The target was a bacterial DUF2188 domain-containing protein, possibly just one domain of it.

Target sequence: MASREQNEHKFTHWVTLPGGGRRYWLEISGRHGWYARYVKEVDATEQTTRFCQEIYNPSGELVEVHEKFPTDKGHRKVR

Starting antibody Fv, numbered sequentially along each chain: VH: QVQLQQPGAEVVKPGASVRLSCKASGYNFTEDHMNWVKQRPGQGLEWIGNILPYSGSTNHNEKFKSKATLTADTSSSTAYMQLSSLTSDDSAVYYCARGLDRLDDDNYWGQGTTLTVSS VL: DVQMTQSPASLSVSVGETVTITCRASENIFKLLAWYQQKQGKSPQLLVYAADKLAAGVPSRFSGSGSGTQYSLKINSLQSEDFGSYYCQHGYSTPITFGSGTKLEIK

The predicted pose of the binder on its target:
Amino acid sequence: MASREQNEHKFTHWVTLPGGGRRYWLEISGRHGWYARYVKEVDATEQTTRFCQEIYNPSGELVEVHEKFPTDKGHRKVR
Amino acid sequence: QVQLQQPGAEVVKPGASVRLSCKASGYNFTEDHMNWVKQRPGQGLEWIGNILPYSGSTNHNEKFKSKATLTADTSSSTAYMQLSSLTSDDSAVYYCARGLDRLDDDNYWGQGTTLTVSS
Amino acid sequence: DVQMTQSPASLSVSVGETVTITCRASENIFKLLAWYQQKQGKSPQLLVYAADKLAAGVPSRFSGSGSGTQYSLKINSLQSEDFGSYYCQHGYSTPITFGSGTKLEIK
């Protein structure tokens, strides 16, 4: 189980969610202005509730999501 | 302290099936994919597939899709890989590994099980 | 599927030299790339994660770099314990794939 301190070290951004949980993300540049976000959501006890990868085009639009937790749904286009 | 425990060796006959095990401890077994990797003697690493124990969802390398069946028992924190219709090409070391799809250093490997398919 | 092209297949070098091993991915993998060292008869051991972050306990003479489709592992001032096999591995998508490996040998 990752602690809040561990998540704050692993992810560069976060916001508080209703109910006291958090959404963390780490943004990574790719080729030609594309970028990814690695997103982790936790509840108020820091238990992971969602983990996914998001892919953005150079215009900042979300184009692909890979849900990894609680069910691995593979890469799915959203545009 | 994360540990992935695998039996050291298995010897089986051609045409049989075998179920290899990987017992996890020291982390929340259900939250992370467990991966299986094949290495033939003197050769490189081949990813077989993974399972997310929380949901039972699996992904396979297409090469192994009919060869390997991946399951997990959350009550015992144990992942399993069943290999079917064994041939000498299946003789290899099989690793379980955690953390192959992460951007952090939570990456751990079992010691590997040496499978020998012998007639 | 993402193809990983690792080079060179082998290197024969002396202690104290600097080596660079490269991996090229067939598509953008967004730094979801790891480097492993494998000694004869042992499991792979993580050296670098997220393309350029050093795993705990790994000597600072190891470094990773790259983004997009081009990635490298560099070993400065090679030590006798550094000889063995090296693999890159992407974890961006399934199937997860490894590079074919680089055998690093004493000259």
């Amino acid at each position: 189980m990752a602690s809040r301190e561990q998540n704050e070290h692993k992810f560069t951004h976060w916001v508080t969610l209703p109910g006291g949980g958090r959404r963390y993300w780490l943004e990574i540049s790719g080729r030609h202005g594309w970028y990814a976000r690695y997103v982790k959501e936790v509840d108020a006890t820091e238990q992971t509730t969602r983990f996914c990868q998001e892919i953005y085009n150079p215009s900042g639009e979300l184009v692909e999501v890979h849900e990894k937790f609680p069910t691995d749904k593979g890469h799915r286009k959203v545009r | 302290q994360v540990q992935l425990q695998q039996p050291g060796a298995e010897v089986v006959k051609p045409g049989a099936s075998v179920r290899l095990s990987c017992k996890a401890s020291g982390y929340n077994f259900t939250e992370d994919h467990m991966n299986w990797v094949k290495q033939r003697p003197g050769q490189g690493l081949e990813w077989i597939g993974n399972i997310l124990p929380y949901s039972g969802s699996t992904n396979h390398n297409e090469k192994f899709k009919s060869k390997a069946t991946l399951t997990a028992d959350t009550s015992s924190s144990t992942a399993y890989m069943q290999l079917s219709s064994l041939t000498s090409d299946d003789s290899a070391v099989y690793y379980c590994a955690r953390g192959l799809d992460r951007l952090d250093d939570d990456n751990y490997w079992g010691q590997g099980t040496t499978l020998t398919v012998s007639s | 599927d993402v193809q990983m092209t690792q080079s060179p297949a082998s290197l024969s070098v002396s202690v104290g030299e600097t080596v660079t091993i490269t991996c090229r991915a067939s598509e953008n993998i967004f730094k979801l790339l790891a480097w492993y060292q494998q000694k004869q008869g042992k499991s792979p051991q993580l050296l670098v994660y997220a393309a350029d972050k050093l795993a705990a306990g790994v000597p600072s003479r190891f470094s990773g770099s790259g983004s997009g489709t081009q990635y490298s592992l560099k070993i400065n001032s090679l030590q006798s314990e550094d000889f063995g096999s090296y693999y890159c591995q992407h974890g961006y998508s399934t199937p997860i794939t490894f590079g074919s490996g680089t055998k690093l040998e004493i000259k």

All structures here were computer models, and every effect on binding was predicted from their interfaces rather than measured.

The first step was heavy-chain N28W, and predicted affinity decreased sharply. This CDR-H1 asparagine had only grazed target Q47. With tryptophan there, the antibody could not be placed reliably on the target. So faint an original contact did not explain so large a loss, and the starting design was kept.

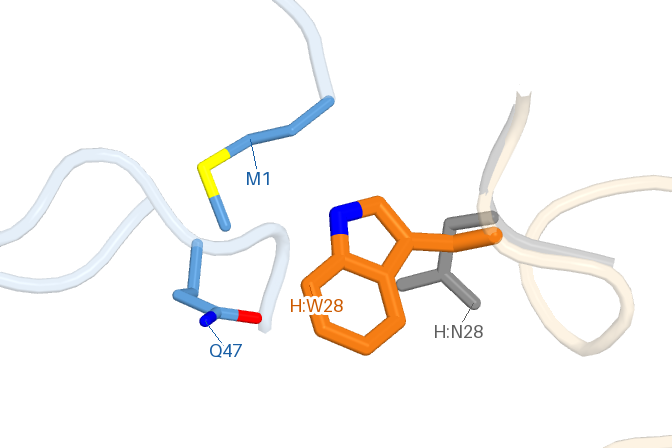
Heavy-chain N28W laid onto the earlier pose near target M1 and Q47, with the old side chain gray, the new one orange and target residues blue. Only one of the repeated predictions is pictured each time, with dashes for its possible hydrogen bonds; the text goes by what most predictions agree on, which may be fewer bonds.

Next came heavy-chain L52N and L103I together with light-chain S93D. Computed binding went far down. Heavy-chain L52, in CDR-H2, had rested against target F69 and T71, and heavy-chain L103, in CDR-H3, against target L26, I28 and Y38. Light-chain S93, in CDR-L3, had just brushed target H75. Making one leucine polar and moving the other's branch point could have disturbed both patches, but the variant's pose was uncertain and no single replacement could be blamed.

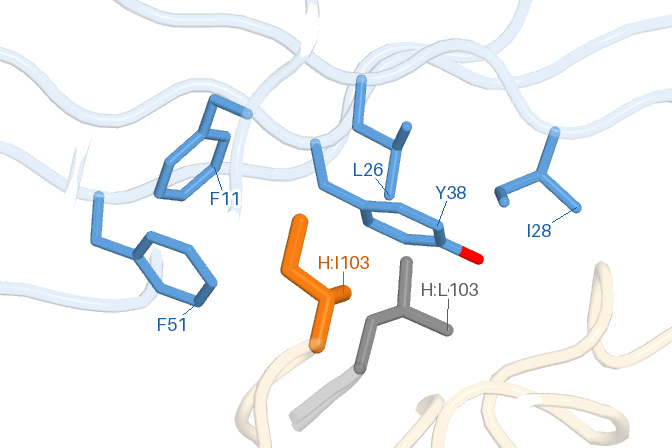
Heavy-chain L103I with target F11, L26, I28, Y38 and F51.

Heavy-chain Y54L, tried alone, was expected to hurt badly. The CDR-H2 tyrosine had lain against target F69 and P70, and the leucine variant gave no trustworthy model of the complex. Phenylalanine and proline both make good partners for a flat aromatic ring, so I suspected that hydrophobicity alone was not enough here.

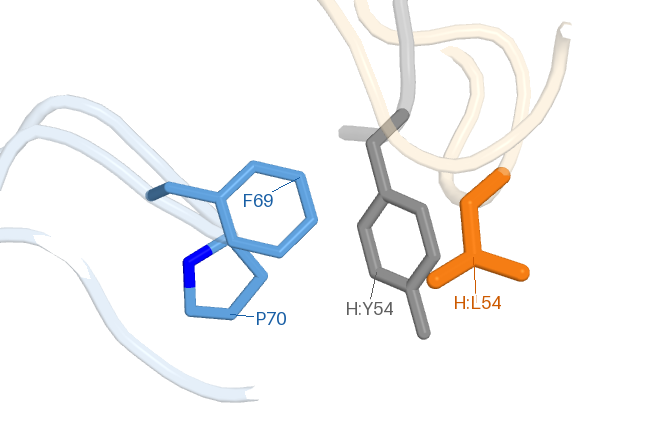
Heavy-chain Y54L beside target F69 and P70.

At the same position, heavy-chain Y54H brought a large decrease in predicted affinity. Histidine kept a ring, but a smaller and more polar one, and again the binding mode was unresolved. Taken with the leucine result, this suggested that target F69 and P70 favored the broad face of tyrosine.

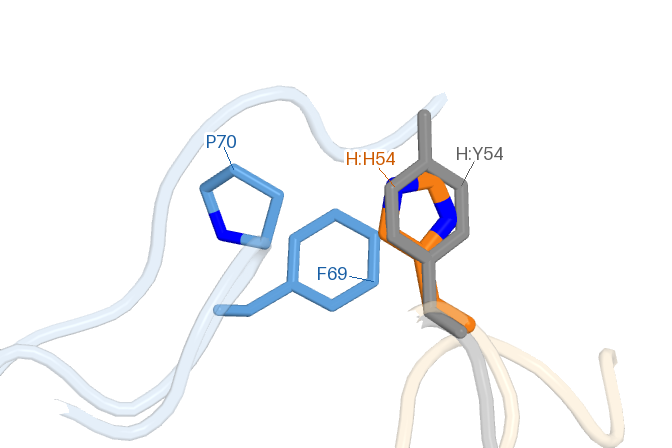
Heavy-chain Y54H beside target F69 and P70.

The next step combined heavy-chain Y54H and S57T with light-chain N28S, and computed binding went down. Besides changing the tyrosine, it altered a CDR-H2 serine that had hydrogen-bonded to the backbone of target D72, and shortened a CDR-L1 asparagine that had leaned on target G30 and R31. The decline was milder than with heavy-chain Y54H alone, but neither variant had a dependable pose, so I would not read that as a rescue.

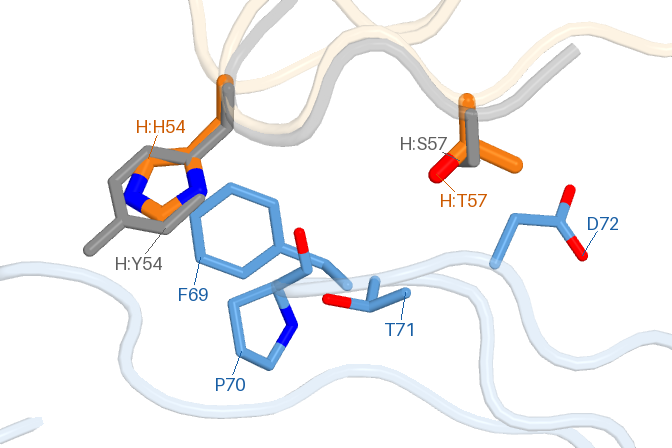
Heavy-chain Y54H and S57T with target F69, P70, T71 and D72.

Heavy-chain L103I then went in with light-chain L32P and Y92E, a set that was expected to hurt. Light-chain L32, in CDR-L1, had sat against target Y38, a partner it shared with heavy-chain L103. Light-chain Y92, in CDR-L3, had covered target Q53, I55 and H75, with its backbone hydrogen-bonded to H75. Proline might have distorted its loop, and glutamate might have buried an unpaired charge. Without a credible pose, these possibilities could not be separated.

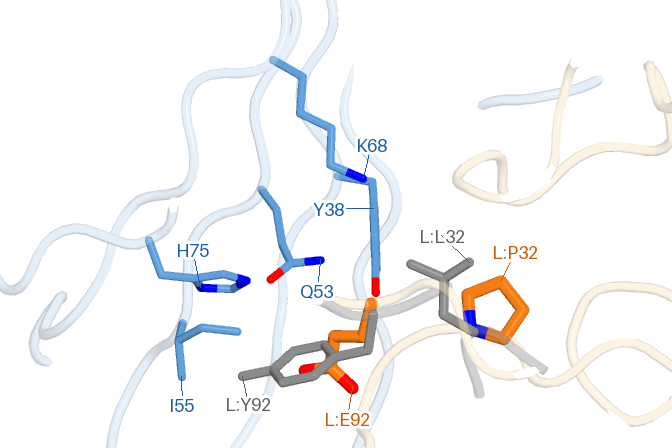
Light-chain Y92E and L32P laid onto the earlier pose, with target Y38, Q53, I55, K68 and H75.

With heavy-chain Y54E and L103T plus light-chain F30Y, predicted affinity decreased steeply. Light-chain F30, in CDR-L1, had nestled among target G30, W34, Y35, A36 and I55, a largely nonpolar site where an added hydroxyl might fit poorly. The heavy-chain replacements traded a ring for a charge and a leucine for a small polar group. All three made packing residues more polar, a plausible cause, though the resulting complex was too uncertain to confirm it.

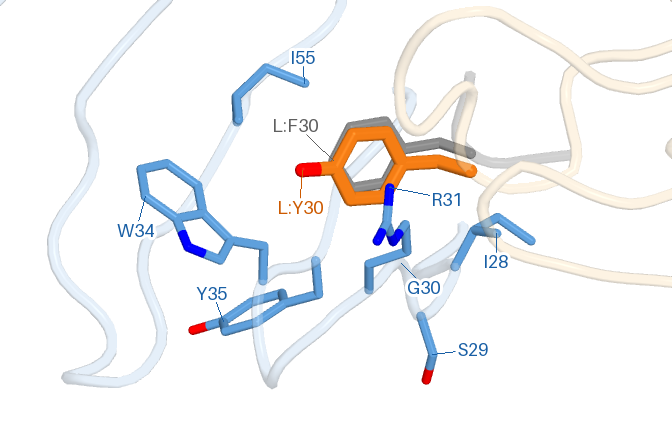
Light-chain F30Y laid onto the earlier pose, with target I28, S29, G30, R31, W34, Y35 and I55.

Another step joined heavy-chain Y54L and S55A to light-chain G91A. Computed binding went down a long way. Heavy-chain S55, in CDR-H2, had touched target T71 and hydrogen-bonded to the backbone of target P70, and alanine had no hydroxyl to offer. Light-chain G91, in CDR-L3, had hardly reached target K68. No convincing pose emerged, and since heavy-chain Y54L had already been very costly alone, little could be learned about its companions.

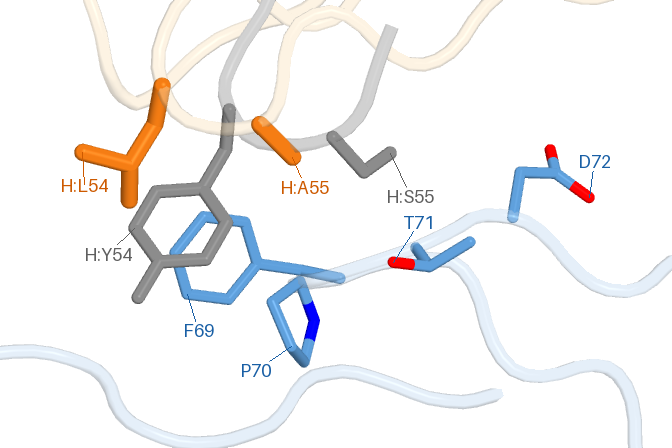
Heavy-chain S55A and Y54L with target F69, P70, T71 and D72.

Light-chain Y92Q was tried by itself, and predicted affinity increased greatly. The tyrosine's packing against target Q53, I55 and H75 gave way to a hydrogen bond from glutamine to target Q53, while the backbone hydrogen bond to target H75 survived. A neutral amide can both donate and accept hydrogen bonds, and it apparently suited the target's glutamine better than a bulky ring had. This became the best design so far, and the next replacements were made on it.

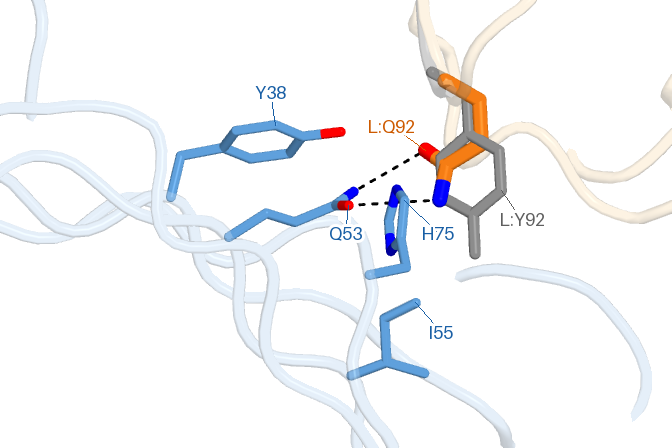
Light-chain Y92Q with target Y38, Q53, I55 and H75.

For light-chain L32I, computed binding went down. Isoleucine still met target Y38, as leucine had, and light-chain N28 even gained a hydrogen bond to the backbone of target R31. However, heavy-chain L52 lost touch with target T71, and heavy-chain L103 with target L26. Branching closer to the backbone may have shifted how the whole Fv sat, giving up packing well away from the replacement.

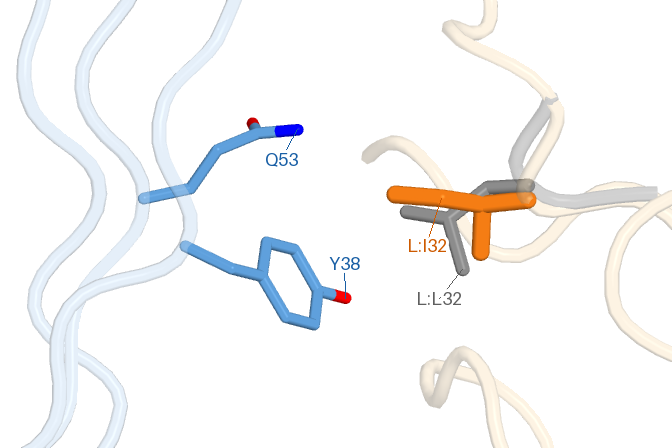
Light-chain L32I beside target Y38 and Q53.

Heavy-chain H33N and L52M, combined with light-chain F30P, were expected to hurt severely. Heavy-chain H33, in CDR-H1, had both pressed against target D72 and hydrogen-bonded to it, which the shorter asparagine might not manage. Methionine put a more flexible chain where leucine had met target F69 and T71, and proline removed the ring from the site around target W34 and I55. The variant could not be positioned with any certainty, leaving each replacement's share unknown.

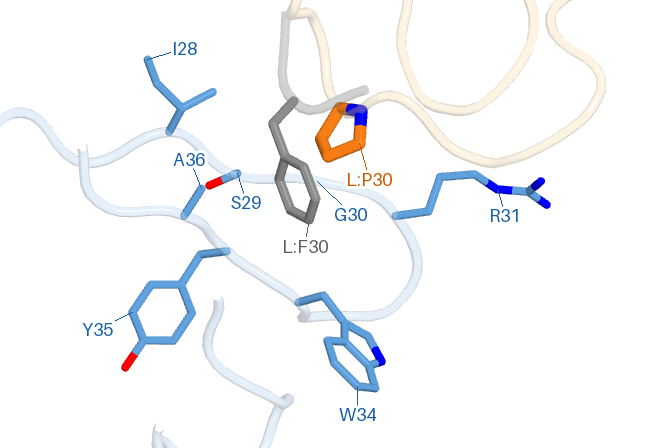
Light-chain F30P laid onto the earlier pose, with target I28, S29, G30, R31, W34, Y35 and A36.

Then came heavy-chain L103F, with which predicted affinity decreased. The phenylalanine kept leucine's contacts with target L26 and Y38 and reached target K10, F11 and F51, but it let go of target I28. Touching more of the target was therefore no guarantee of a gain. The loss of target I28 may have mattered, although the contacts alone did not settle it.

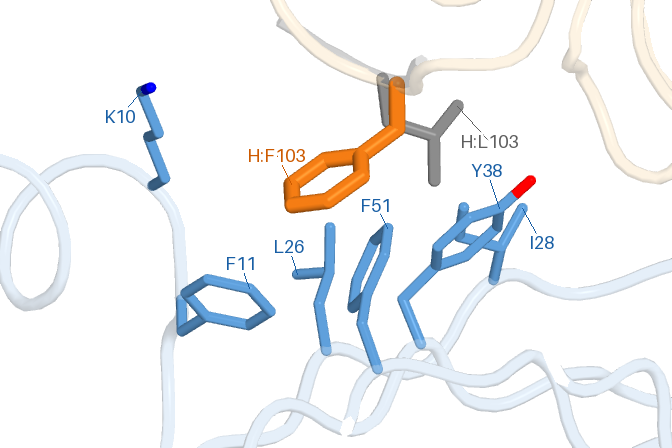
Heavy-chain L103F among target K10, F11, L26, I28, Y38 and F51.

Computed binding went down heavily with heavy-chain L52R. The leucine had supplied a compact nonpolar surface to target F69 and T71, and the long, charged arginine left the pose in doubt. The earlier asparagine and methionine had come with other replacements, so this was the clearest sign that the position probably favored leucine's size and character.

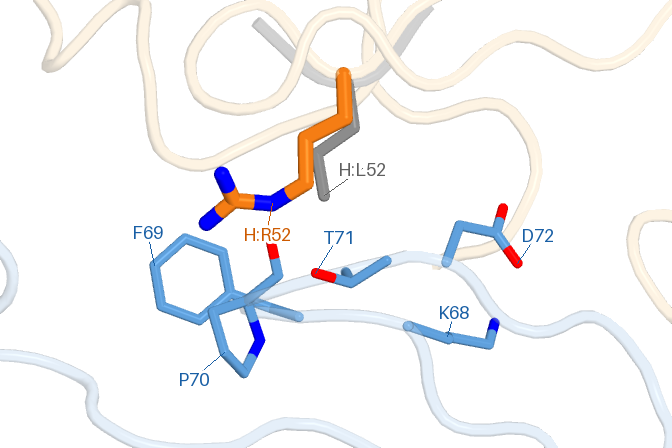
Heavy-chain L52R laid onto the earlier pose, with target K68, F69, P70, T71 and D72.

The following step made heavy-chain E31D, S55A and L103R, and predicted affinity decreased by a wide margin. Heavy-chain E31, in CDR-H1, had lain against target F69, and aspartate shortened its reach. Heavy-chain S55, which in the best design so far simply rested on target T71, lost its hydroxyl. Arginine brought a charge to where leucine had met target L26, I28 and Y38. Any of these could have contributed, and there was no reliable model to decide among them.

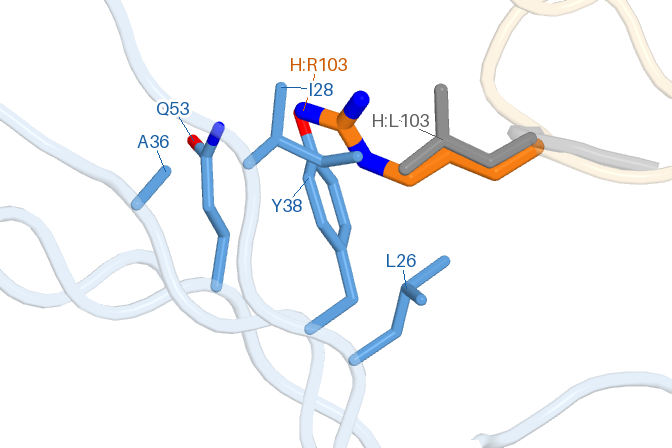
Heavy-chain L103R laid onto the earlier pose, with target L26, I28, A36, Y38 and Q53.

Heavy-chain S55D and L103Y were then combined with light-chain S93R, and computed binding went up. Heavy-chain D55 hydrogen-bonded to target T71, which the serine had merely touched. Heavy-chain Y103 gave up target L26 but held I28 and Y38, and its hydroxyl, which phenylalanine had lacked, allowed a hydrogen bond to target Q53. Light-chain R93 went from serine's glancing contact to lying against target H75 and forming a salt bridge with target E64. The new polar pairings seemed to outweigh the loss of the hydrogen bond from heavy-chain S57 to the target D72 backbone, though no one replacement could take the credit. All three were carried forward in the best design so far.

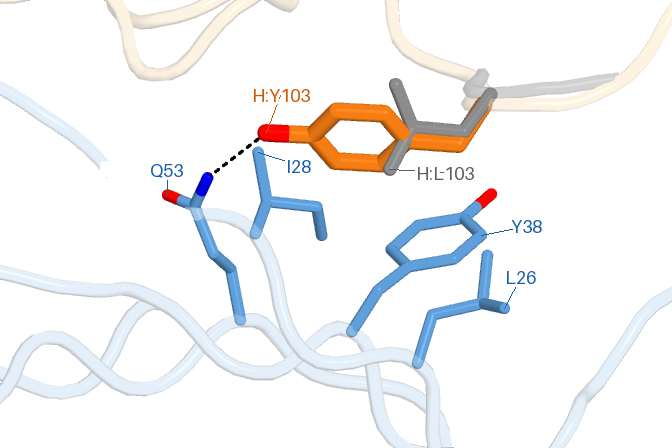
Heavy-chain L103Y with target L26, I28, Y38 and Q53.

On that background, heavy-chain D55I was expected to hurt considerably. Isoleucine still touched target T71 but could not make aspartate's hydrogen bond. Elsewhere, heavy-chain H33 picked up contact with target K68, while light-chain N28 came away from target G30. The result suggested that a small polar partner suited the threonine better than nonpolar bulk, and the aspartate was kept.

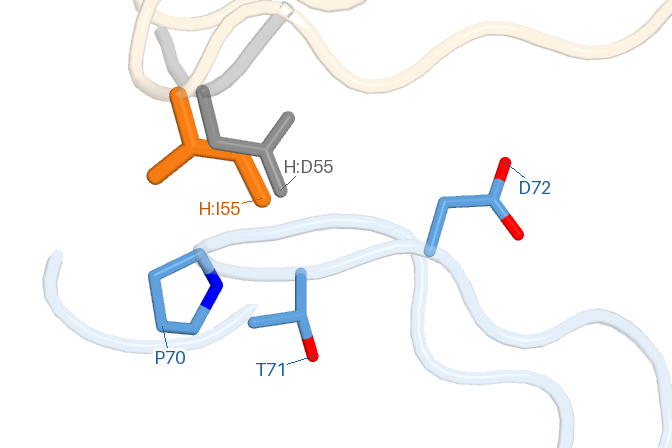
Heavy-chain D55I with target P70, T71 and D72.

The best design overall carried heavy-chain S55D and L103Y and light-chain Y92Q and S93R. Its predicted affinity was far above that of the start, and its interface was modelled with confidence.

Final sequence: VH: QVQLQQPGAEVVKPGASVRLSCKASGYNFTEDHMNWVKQRPGQGLEWIGNILPYDGSTNHNEKFKSKATLTADTSSSTAYMQLSSLTSDDSAVYYCARGLDRYDDDNYWGQGTTLTVSS VL: DVQMTQSPASLSVSVGETVTITCRASENIFKLLAWYQQKQGKSPQLLVYAADKLAAGVPSRFSGSGSGTQYSLKINSLQSEDFGSYYCQHGQRTPITFGSGTKLEIK

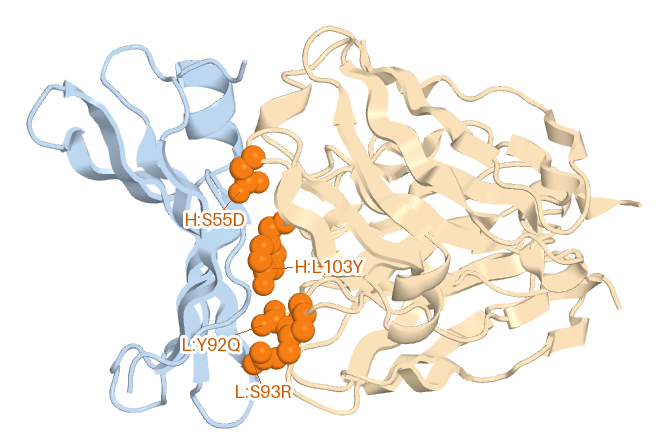
The whole final complex, with the target pale blue, the antibody pale orange and the side chains that differ from the start as orange spheres.

For this target, the predictions favored close packing bordered by matched polar groups. Target F69 and P70 were best served by the broad ring of heavy-chain Y54, with compact, nonpolar heavy-chain L52 against target F69 and T71. Light-chain F30 filled the site around target W34 and I55, though it was never changed alone. At heavy-chain 103, the best design used a tyrosine that could pack against target I28 and Y38 while hydrogen-bonding to Q53.

The clearest predicted gain came from a neutral amide at light-chain 92, also facing target Q53. The favored design added a hydrogen-bonding aspartate at heavy-chain 55 for target T71 and a long positive side chain at light-chain 93 for target E64. It retained heavy-chain H33 and N59 as hydrogen-bond partners for target D72, and acidic CDR-H3 residues for the target's lysines, D101 for K68 and D104 and D106 for K10.

The predictions argued against smaller side chains at heavy-chain 54, arginine at heavy-chain 52, isoleucine at heavy-chain 55 or light-chain 32, and added bulk without a polar partner, as with tryptophan at heavy-chain 28 or phenylalanine at heavy-chain 103.